Shaping a Minibinder Against PilG

PilG is a bacterial protein involved in twitching motility. The site in question is a mostly helical patch where hydrophobic side chains lie among polar and acidic ones, and the binder is a 64-residue miniprotein that meets it with two helices.

Target sequence: MRLQRICLVDDARAMQTLANRVLVQQLGKELVVASNGFEALDVINTTEPDACFIDVDMPELNGLQLVSIIRANPKFEKMPIAMLSSAASIFDHQKGLIAGADRYLTKPFSKDSIEAALKEMEAMYE

Starting binder: SEEEEEERIQQLIEWFEIYLEFLRKELLEEGMEPEEADPIVQSKREKFLKFIEKKKKKYKEEEQ

Folding the sequences together gives this model.
């Protein structure tokens, strides 16, 4: 199990609570949280997480822009990223993949969907 | 330490500038004129620098 430190970039309390329950309490992972894109850059730079779950809709620096920034840094070029979206639009999913994200999760989120996404990301990276 | 924080801040600034360079190139390649692209890039830089100043202020307050 290679992905231990997981970063969640989302300001929604419900998502932070769900992520803590699933990733920390049930899966034994370390969770670091950022509530916006600029904070996320700081947290990612400081903690060097193994993977990120990033909300698409954020003010000032949205999730797609954040993914682009992350991929511009060679240190994180291969770090697994899953986008979190309330939209089921195929167009939004294609934009996320173009920006460099590896997976897309649509609401409603569940233990199973988060766990499946993490498992797929672990299979992609060593 | 304050020196370690300054190094981390410099790394964040360098990271964000690399992104701004890519953003500018993308805007120009999509046909935007420099007169349109440069203000967009500068606006994002200024928002990021405001975040950096808030981070520096918070760090100094926590040191005291």
């Amino acid at each position: 199990m290679r992905l231990q430190r997981i970063c969640l970039v989302d300001d929604a309390r419900a998502m932070q609570t769900l992520a803590n329950r699933v990733l920390v309490q049930q899966l034994g992972k370390e969770l670091v949280v950022a509530s916006n894109g600029f904070e996320a850059l700081d947290v990612i730079n400081t903690t060097e997480p193994d993977a990120c779950f990033i909300d698409v809709d954020m003010p000032e620096l949205n999730g797609l822009q954040l993914v682009s920034i992350i991929r511009a840094n060679p240190k994180f070029e291969k770090m697994p990223i899953a986008m979190l979206s309330s939209a089921a639009s195929i167009f939004d999913h294609q934009k996320g993949l173009i920006a460099g994200a590896d997976r897309y999760l649509t609401k409603p989120f569940s233990k199973d969907s988060i766990e499946a996404a993490l498992k797929e990301m672990e299979a992609m990276y060593e | 330490s304050e020196e370690e924080e300054e190094e981390r801040i410099q790394q964040l600034i360098e990271w964000f500038e690399i992104y701004l360079e890519f953003l500018r190139k993308e805007l120009l390649e999509e046909g935007m004129e420099p007169e349109e692209a440069d203000p967009i890039v500068q606006s994002k830089r200024e928002k990021f620098l405001k975040f950096i100043e808030k981070k520096k202020k918070k760090y100094k307050e926590e040191e005291q």

On the binder's first helix, Trp15 lies against the target's Leu41, Ile44, Asn45, Ile69, Ile70, Asn73 and Phe76, and hydrogen bonds to the backbone of Ile69. Binder residues Gln11, Leu12, Phe16, Tyr19 and Phe22 make contacts on either side of it. On the second helix, Lys47, Phe48 and Phe51 gather around the target's Phe38, while Lys55 forms a salt bridge with the target's Asp42.

Every structure and outcome here reflects how a structure prediction model sees the interface, and none is a laboratory measurement. At each step, a script makes one or more mutations in the current lead, the best binder so far.

Step 1. F48S puts a small polar serine on the second helix in place of a ring that rests on the target's Phe38. The result scores level with the starting design, which remains the current lead. Ser48 only grazes Phe38, and several first-helix contacts shift, mostly around the target's Asn45. The ring seems dispensable here, perhaps because other binder residues also cover Phe38.

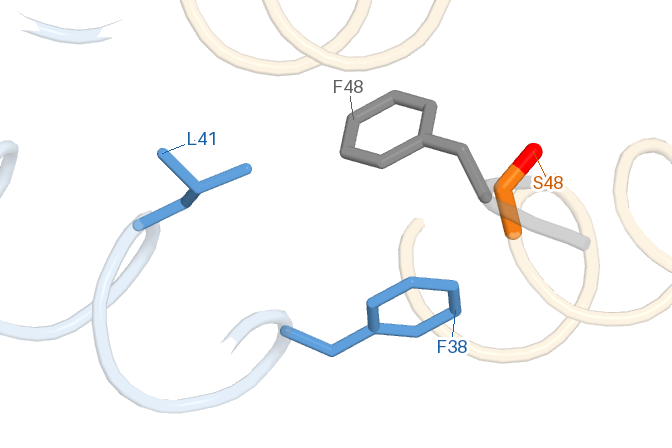
F48S beside the target's Phe38 and Leu41, with the old side chain in gray, the new one in orange and target residues in blue. Here and below, any dashes link polar atoms that lie close in one sampled model; the discussion ignores those that don't recur across predictions.

Step 2. L12H, F22S and F48M alter three hydrophobic contacts. Leu12 lies against the target's Leu41, Asp42 and Asn45, Phe22 against its Ala72, and Phe48 against its Phe38. The combination is computed to be highly unfavorable. The binder can no longer be placed with confidence, so there are no new contacts to read. Lost hydrophobic surface on the first helix is a plausible cause, but no single mutation can be blamed.

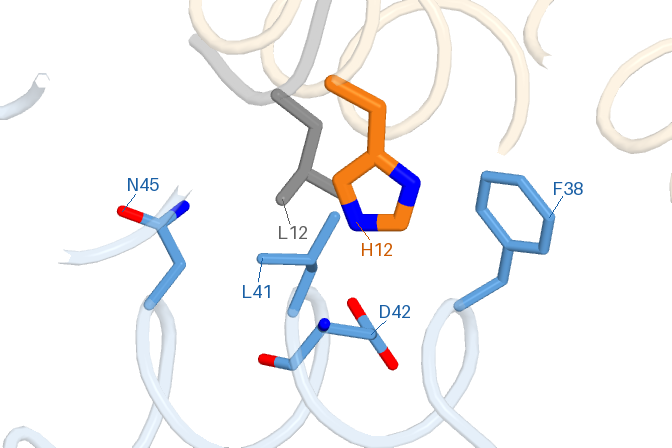
L12H with the target's Phe38, Leu41, Asp42 and Asn45.

Step 3. I18F enlarges a first-helix residue that just brushes the target's Ala72. The calculation has no real preference, and the current lead stays. Phe18 finds no consistent partner on PilG, which suggests that the added ring lies outside the useful interface.

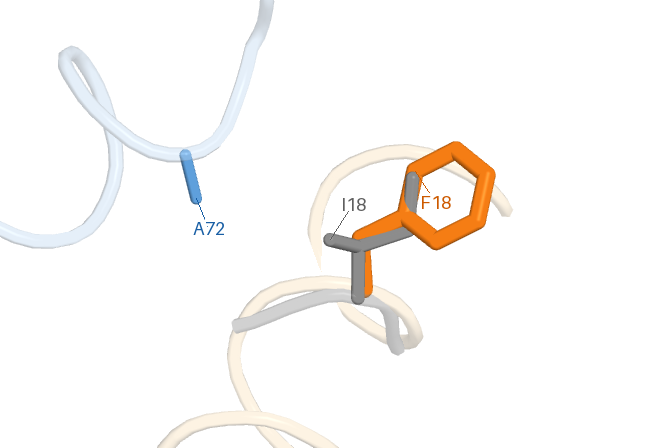
I18F near the target's Ala72.

Step 4. Q11L, L12T and K44L come together. Gln11 hydrogen bonds to the target's Asn45, Leu12 covers its Leu41, Asp42 and Asn45, and Lys44 on the second helix skims its Glu60 and Gln65. This variant scores below the current lead. Leu11 cannot make the side-chain hydrogen bond. Thr12 makes its own to Asn45 and keeps Leu41 but gives up Asp42, while Leu44 reaches the target's Phe38 and Leu61. The binder's Lys47 also picks up Glu60. Losses on the first helix may outweigh the additions on the second.

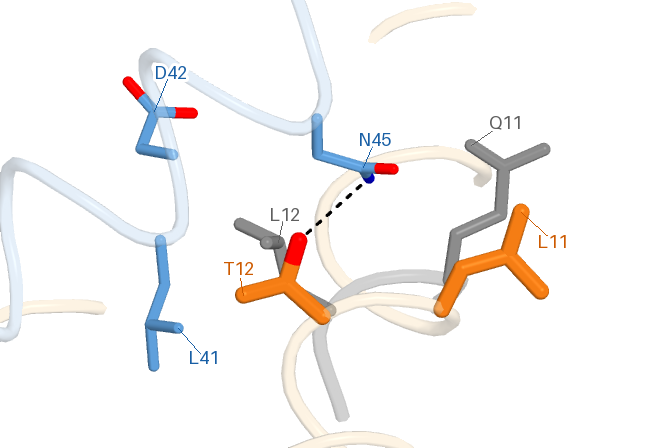
L12T and Q11L with the target's Leu41, Asp42 and Asn45.

Step 5. K44L now appears alone, replacing the lysine that skims the target's Glu60 and Gln65. It is predicted to improve binding, and this design becomes the current lead. Leu44 settles against the target's Leu61, a hydrophobic loop residue that probably suits leucine better than a charged neighbor. By implication, the trouble in step 4 lies with Q11L, L12T or both.

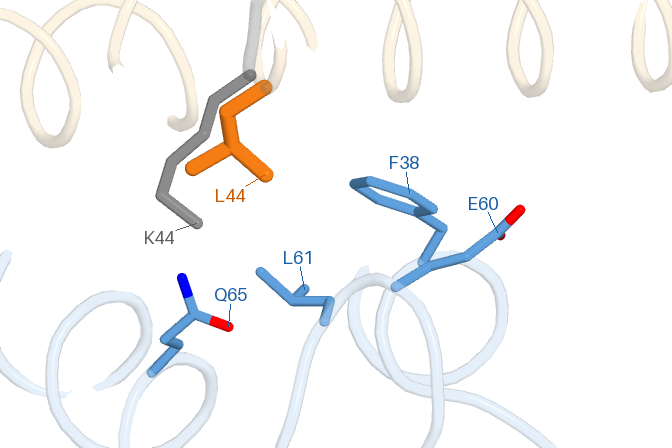
K44L with the target's Phe38, Glu60, Leu61 and Gln65.

Step 6. Of E4R, Y19W and E36G, only one changes a contact residue: Tyr19 sits against the target's Ser68 and Ile69, while neither glutamate has a steady partner. The calculation favors the set, and all three mutations are carried forward. Trp19 keeps both contacts, extends to the target's Gln65 and hydrogen bonds to Ser68, although the binder's Leu44 eases away from the target's Leu61. The broader indole ring, with its hydrogen-bond donor, is the most visible explanation. Arg4 and Gly36 stay off the target, but their effects are not separated from it.

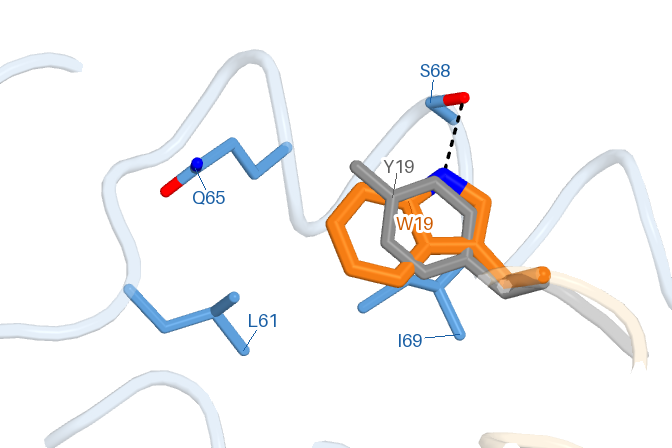
Y19W with the target's Leu61, Gln65, Ser68 and Ile69.

Step 7. L44F and F51Q both fall on the second helix. Leu44 now only brushes the target's Phe38, Glu60 and Gln65, whereas Phe51 lies across its Phe38, Glu39 and Asp42. The pair is inferior by the score. Phe44 gains packing against the target's Leu61 and Gln65, but Gln51 retains only Phe38. Giving up the flat ring at 51 may cost more than a new ring at 44 returns.

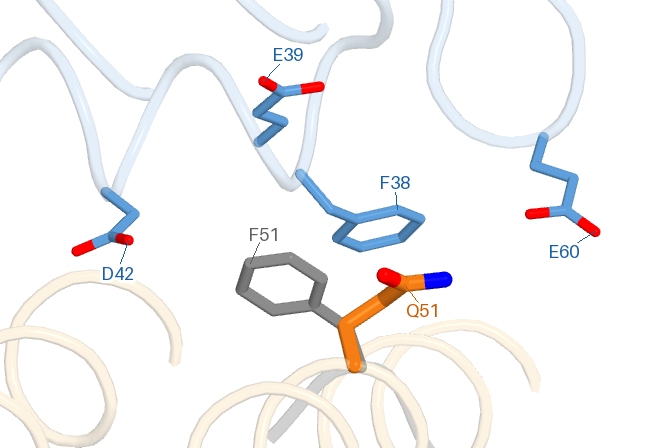
F51Q with the target's Phe38, Glu39, Asp42 and Glu60.

Step 8. R8D, V41T and K47R span both helices. Arg8 lightly touches the target's Asn45 and Thr46, Val41 has no regular contact, and Lys47 leans on the target's Phe38. Together they are predicted to impair binding. Asp8 and Thr41 behave much like their predecessors, and Arg47 keeps Phe38 while adding a hydrogen bond to the backbone of the target's Glu60. The contacts do not explain the decline.

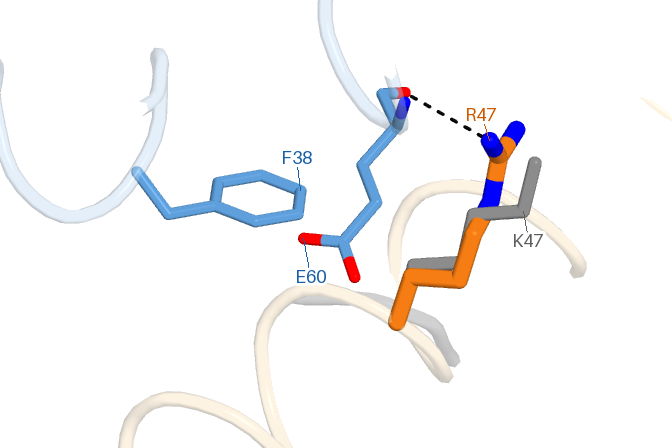
K47R with the target's Phe38 and Glu60.

Step 9. F16V, W19R and F51E replace three aromatic residues. Phe16 bridges the target's Phe38 and Ile69, Trp19 covers its Gln65, Ser68 and Ile69, and Phe51 its Phe38, Glu39 and Asp42. The variant scores far below the current lead, and no reliable binding arrangement emerges. Removing so much ring surface probably undermines the packing, and Glu51 would bring negative charge toward two acidic target residues.

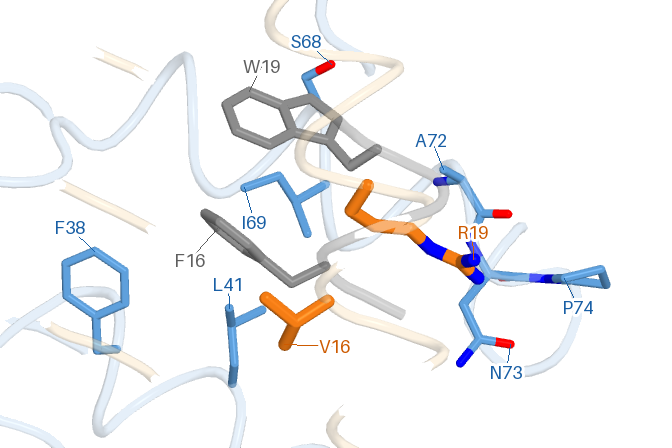
W19R and F16V with target residues including Phe38, Leu41, Ser68 and Ile69.

Step 10. L12V shortens the side chain lying on the target's Leu41, Asp42 and Asn45, and W19M replaces the ring on its Gln65, Ser68 and Ile69. The calculation strongly disfavors the pair and leaves the binder's position uncertain. Both replacements are hydrophobic, so shape seems to matter too at one or both positions. Valine has less reach than leucine and is less suited to a helix, while methionine lacks tryptophan's flat face and hydrogen-bond donor.

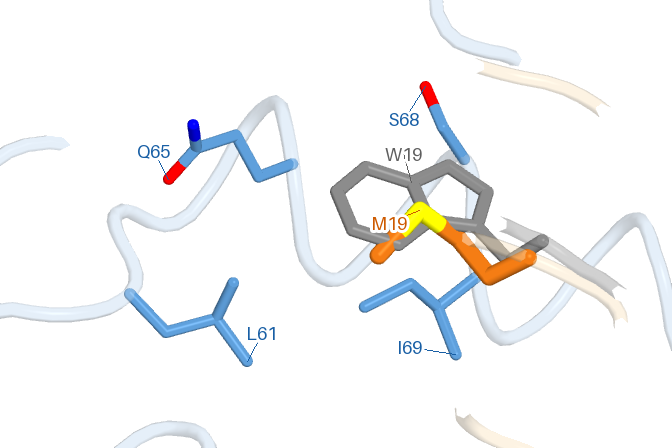
W19M with the target's Leu61, Gln65, Ser68 and Ile69.

Step 11. I18G and K50R change one residue on each helix, neither in steady contact with PilG in the current lead. The result is superior by the score, and both mutations are kept. Gly18 and Arg50 also stay clear of the target, but the binder's Lys47 now rests against the target's Glu60. A small adjustment in how the helices sit is possible, although the contacts give no direct explanation and neither mutation can take the credit alone.

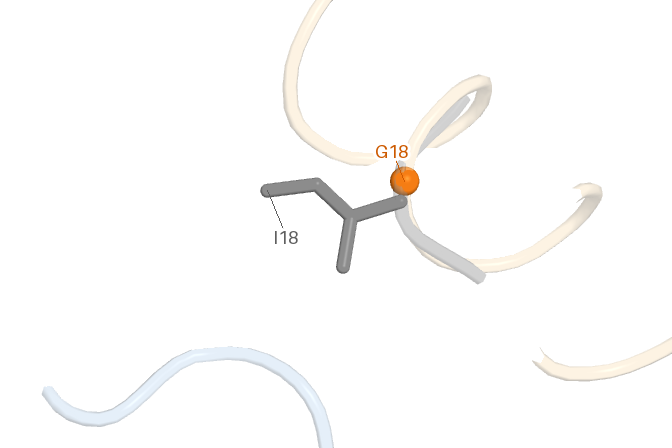
I18G, with no target residue close enough to draw.

Step 12. R8D, by itself this time, reverses the charge of a residue that grazes the target's Asn45 and Thr46. Predicted binding is essentially unchanged, so Arg8 stays. Asp8 makes firmer contact with Thr46, but this position at the rim appears to accept either charge.

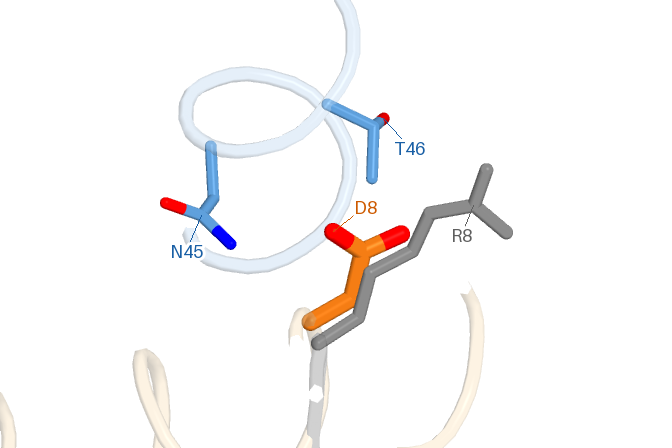
R8D with the target's Asn45 and Thr46.

Step 13. E26Q and E46N turn a glutamate on each helix into a neutral amide, at positions with no lasting target contact. The change is computed to be neutral and is not retained. Neither new residue engages PilG, so these charges probably matter little to the interface.

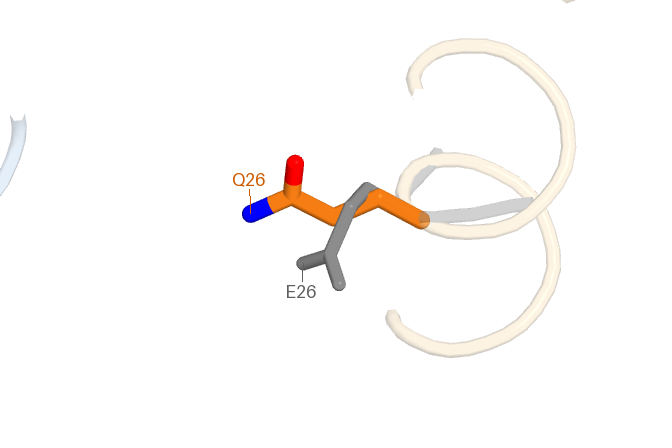
E26Q, with no target residue near enough to show.

Step 14. L12Y places a large aromatic side chain where leucine meets the target's Leu41, Asp42 and Asn45. This single mutation is predicted to impair binding severely. Tyr12 still touches Asp42 and Asn45 but loses Leu41, the hydrophobic member of the trio. Threonine in step 4 keeps Leu41 and loses Asp42, so leucine's likely advantage is a size and shape that fit all three at once.

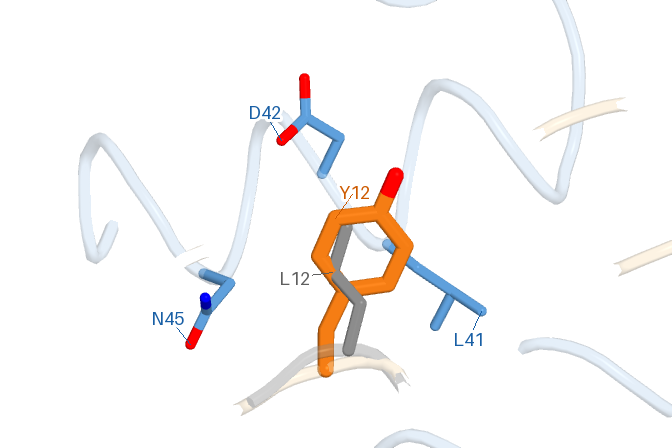
L12Y with the target's Leu41, Asp42 and Asn45.

Step 15. R8D, Q11D and E17D put three aspartates on the first helix. Arg8 skims the target's Asn45 and Thr46, Gln11 hydrogen bonds to that same Asn45, and Glu17 has no steady partner. The trio is disfavored by the calculation. The shorter Asp11 loses the hydrogen bond, while contacts at 8 and 17 are unchanged. Since R8D alone is neutral, that bond is a reasonable suspect, though aspartate's poor fit in helices could also contribute.

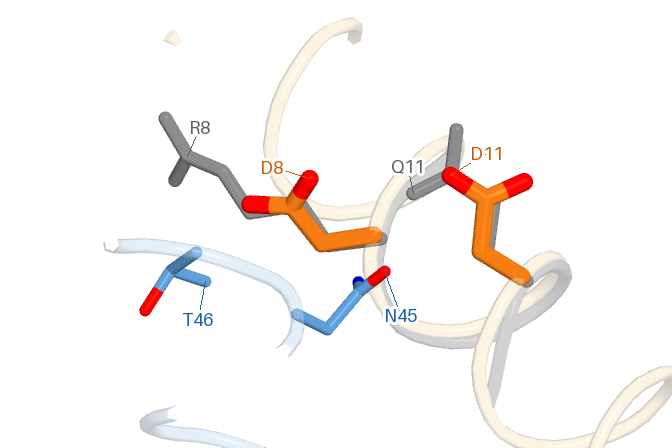
R8D and Q11D with the target's Asn45 and Thr46.

Step 16. L44N and K47W face the target's loop. Leu44 lightly touches the target's Phe38, Glu60, Leu61 and Gln65, and Lys47 lies along its Phe38 and Glu60. By the score, the variant is greatly inferior. Trp47 keeps both partners and adds Leu61, but Asn44 only brushes Gln65, and the binder's Trp19 loses its packing against the target's Gln65 and Ser68. New bulk at 47, new polarity at 44, or both may be unseating a contact on the other helix.

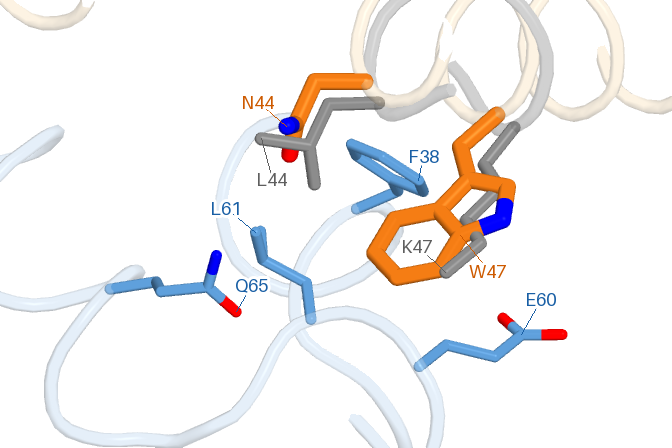
K47W and L44N with the target's Phe38, Glu60, Leu61 and Gln65.

Step 17. L12T, K47L and F51M all change interface residues. Leu12 meets the target's Leu41, Asp42 and Asn45, Lys47 its Phe38 and Glu60, and Phe51 its Phe38, Glu39 and Asp42. The set is computed to be very unfavorable. Thr12 again holds Leu41 and hydrogen bonds to Asn45, Leu47 keeps lysine's partners, and Met51 reaches only Phe38. Although the binder's Phe16 gains Leu41, positions 12 and 51 both leave Asp42, and this thinner coverage of the target helix may explain the drop.

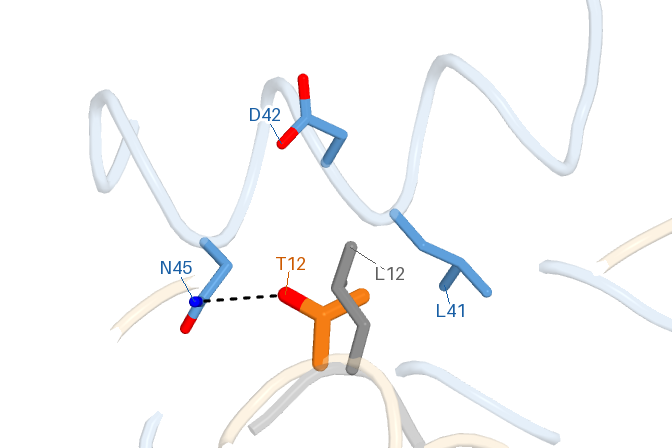
L12T with the target's Leu41, Asp42 and Asn45.

Step 18. L44H and F48Y add polar groups to the second helix, where Leu44 skirts the target's Phe38, Glu60, Leu61 and Gln65 and Phe48 rests on Phe38. The pair scores far below the current lead. His44 retains only a faint contact with Gln65, and Tyr48 stays on Phe38. Serine is tolerated at 48 in step 1, so polarity there is an incomplete explanation. A polar residue at 44, or crowding by the tyrosine hydroxyl, could be responsible.

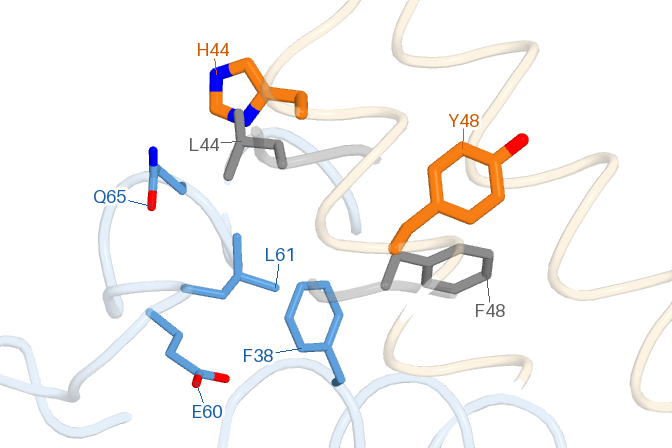
L44H and F48Y with the target's Phe38, Glu60, Leu61 and Gln65.

The best design overall is the one from step 11, carrying E4R, I18G, Y19W, E36G, K44L and K50R. It scores far above the starting binder, and its interface is predicted with confidence.

Final binder: SEEREEERIQQLIEWFEGWLEFLRKELLEEGMEPEGADPIVQSLREKFLRFIEKKKKKYKEEEQ

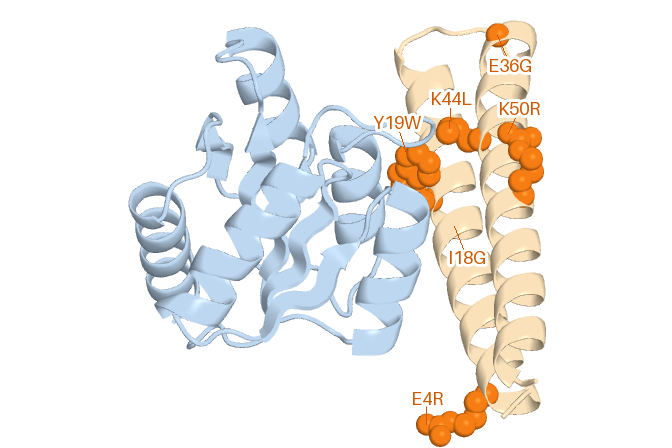
The final complex, with PilG in pale blue, the binder in pale orange and side chains that differ from the start as orange spheres.

Against this face of PilG, the predictions favor a first helix with well-fitted hydrophobic side chains. Leucine at 12, spanning the target's Leu41, Asp42 and Asn45, has the clearest support. Trp15 makes the broadest contact, though it is never mutated, and Phe16 links the target's Phe38 and Ile69. Tryptophan at 19 appears to suit the target's Gln65, Ser68 and Ile69, and glutamine at 11 supplies a hydrogen bond to its Asn45. The evidence for positions 11, 16 and 19 comes from combined mutations.

On the second helix, the predictions favor leucine over lysine at 44, near the target's Leu61. The preferred designs keep Phe51 across the target's Phe38, Glu39 and Asp42, a slender Lys47 beside its Phe38 and Glu60, and the untested salt bridge from Lys55 to its Asp42. Binder positions 8, 18, 26 and 46 leave room for variation. The calculation argues against tyrosine at 12 and, less directly, against shrinking that residue, stripping the rings from 16, 19 or 51, or putting polar residues at 44. An extra contact is no assurance of better predicted binding, especially when an established one is lost along the way.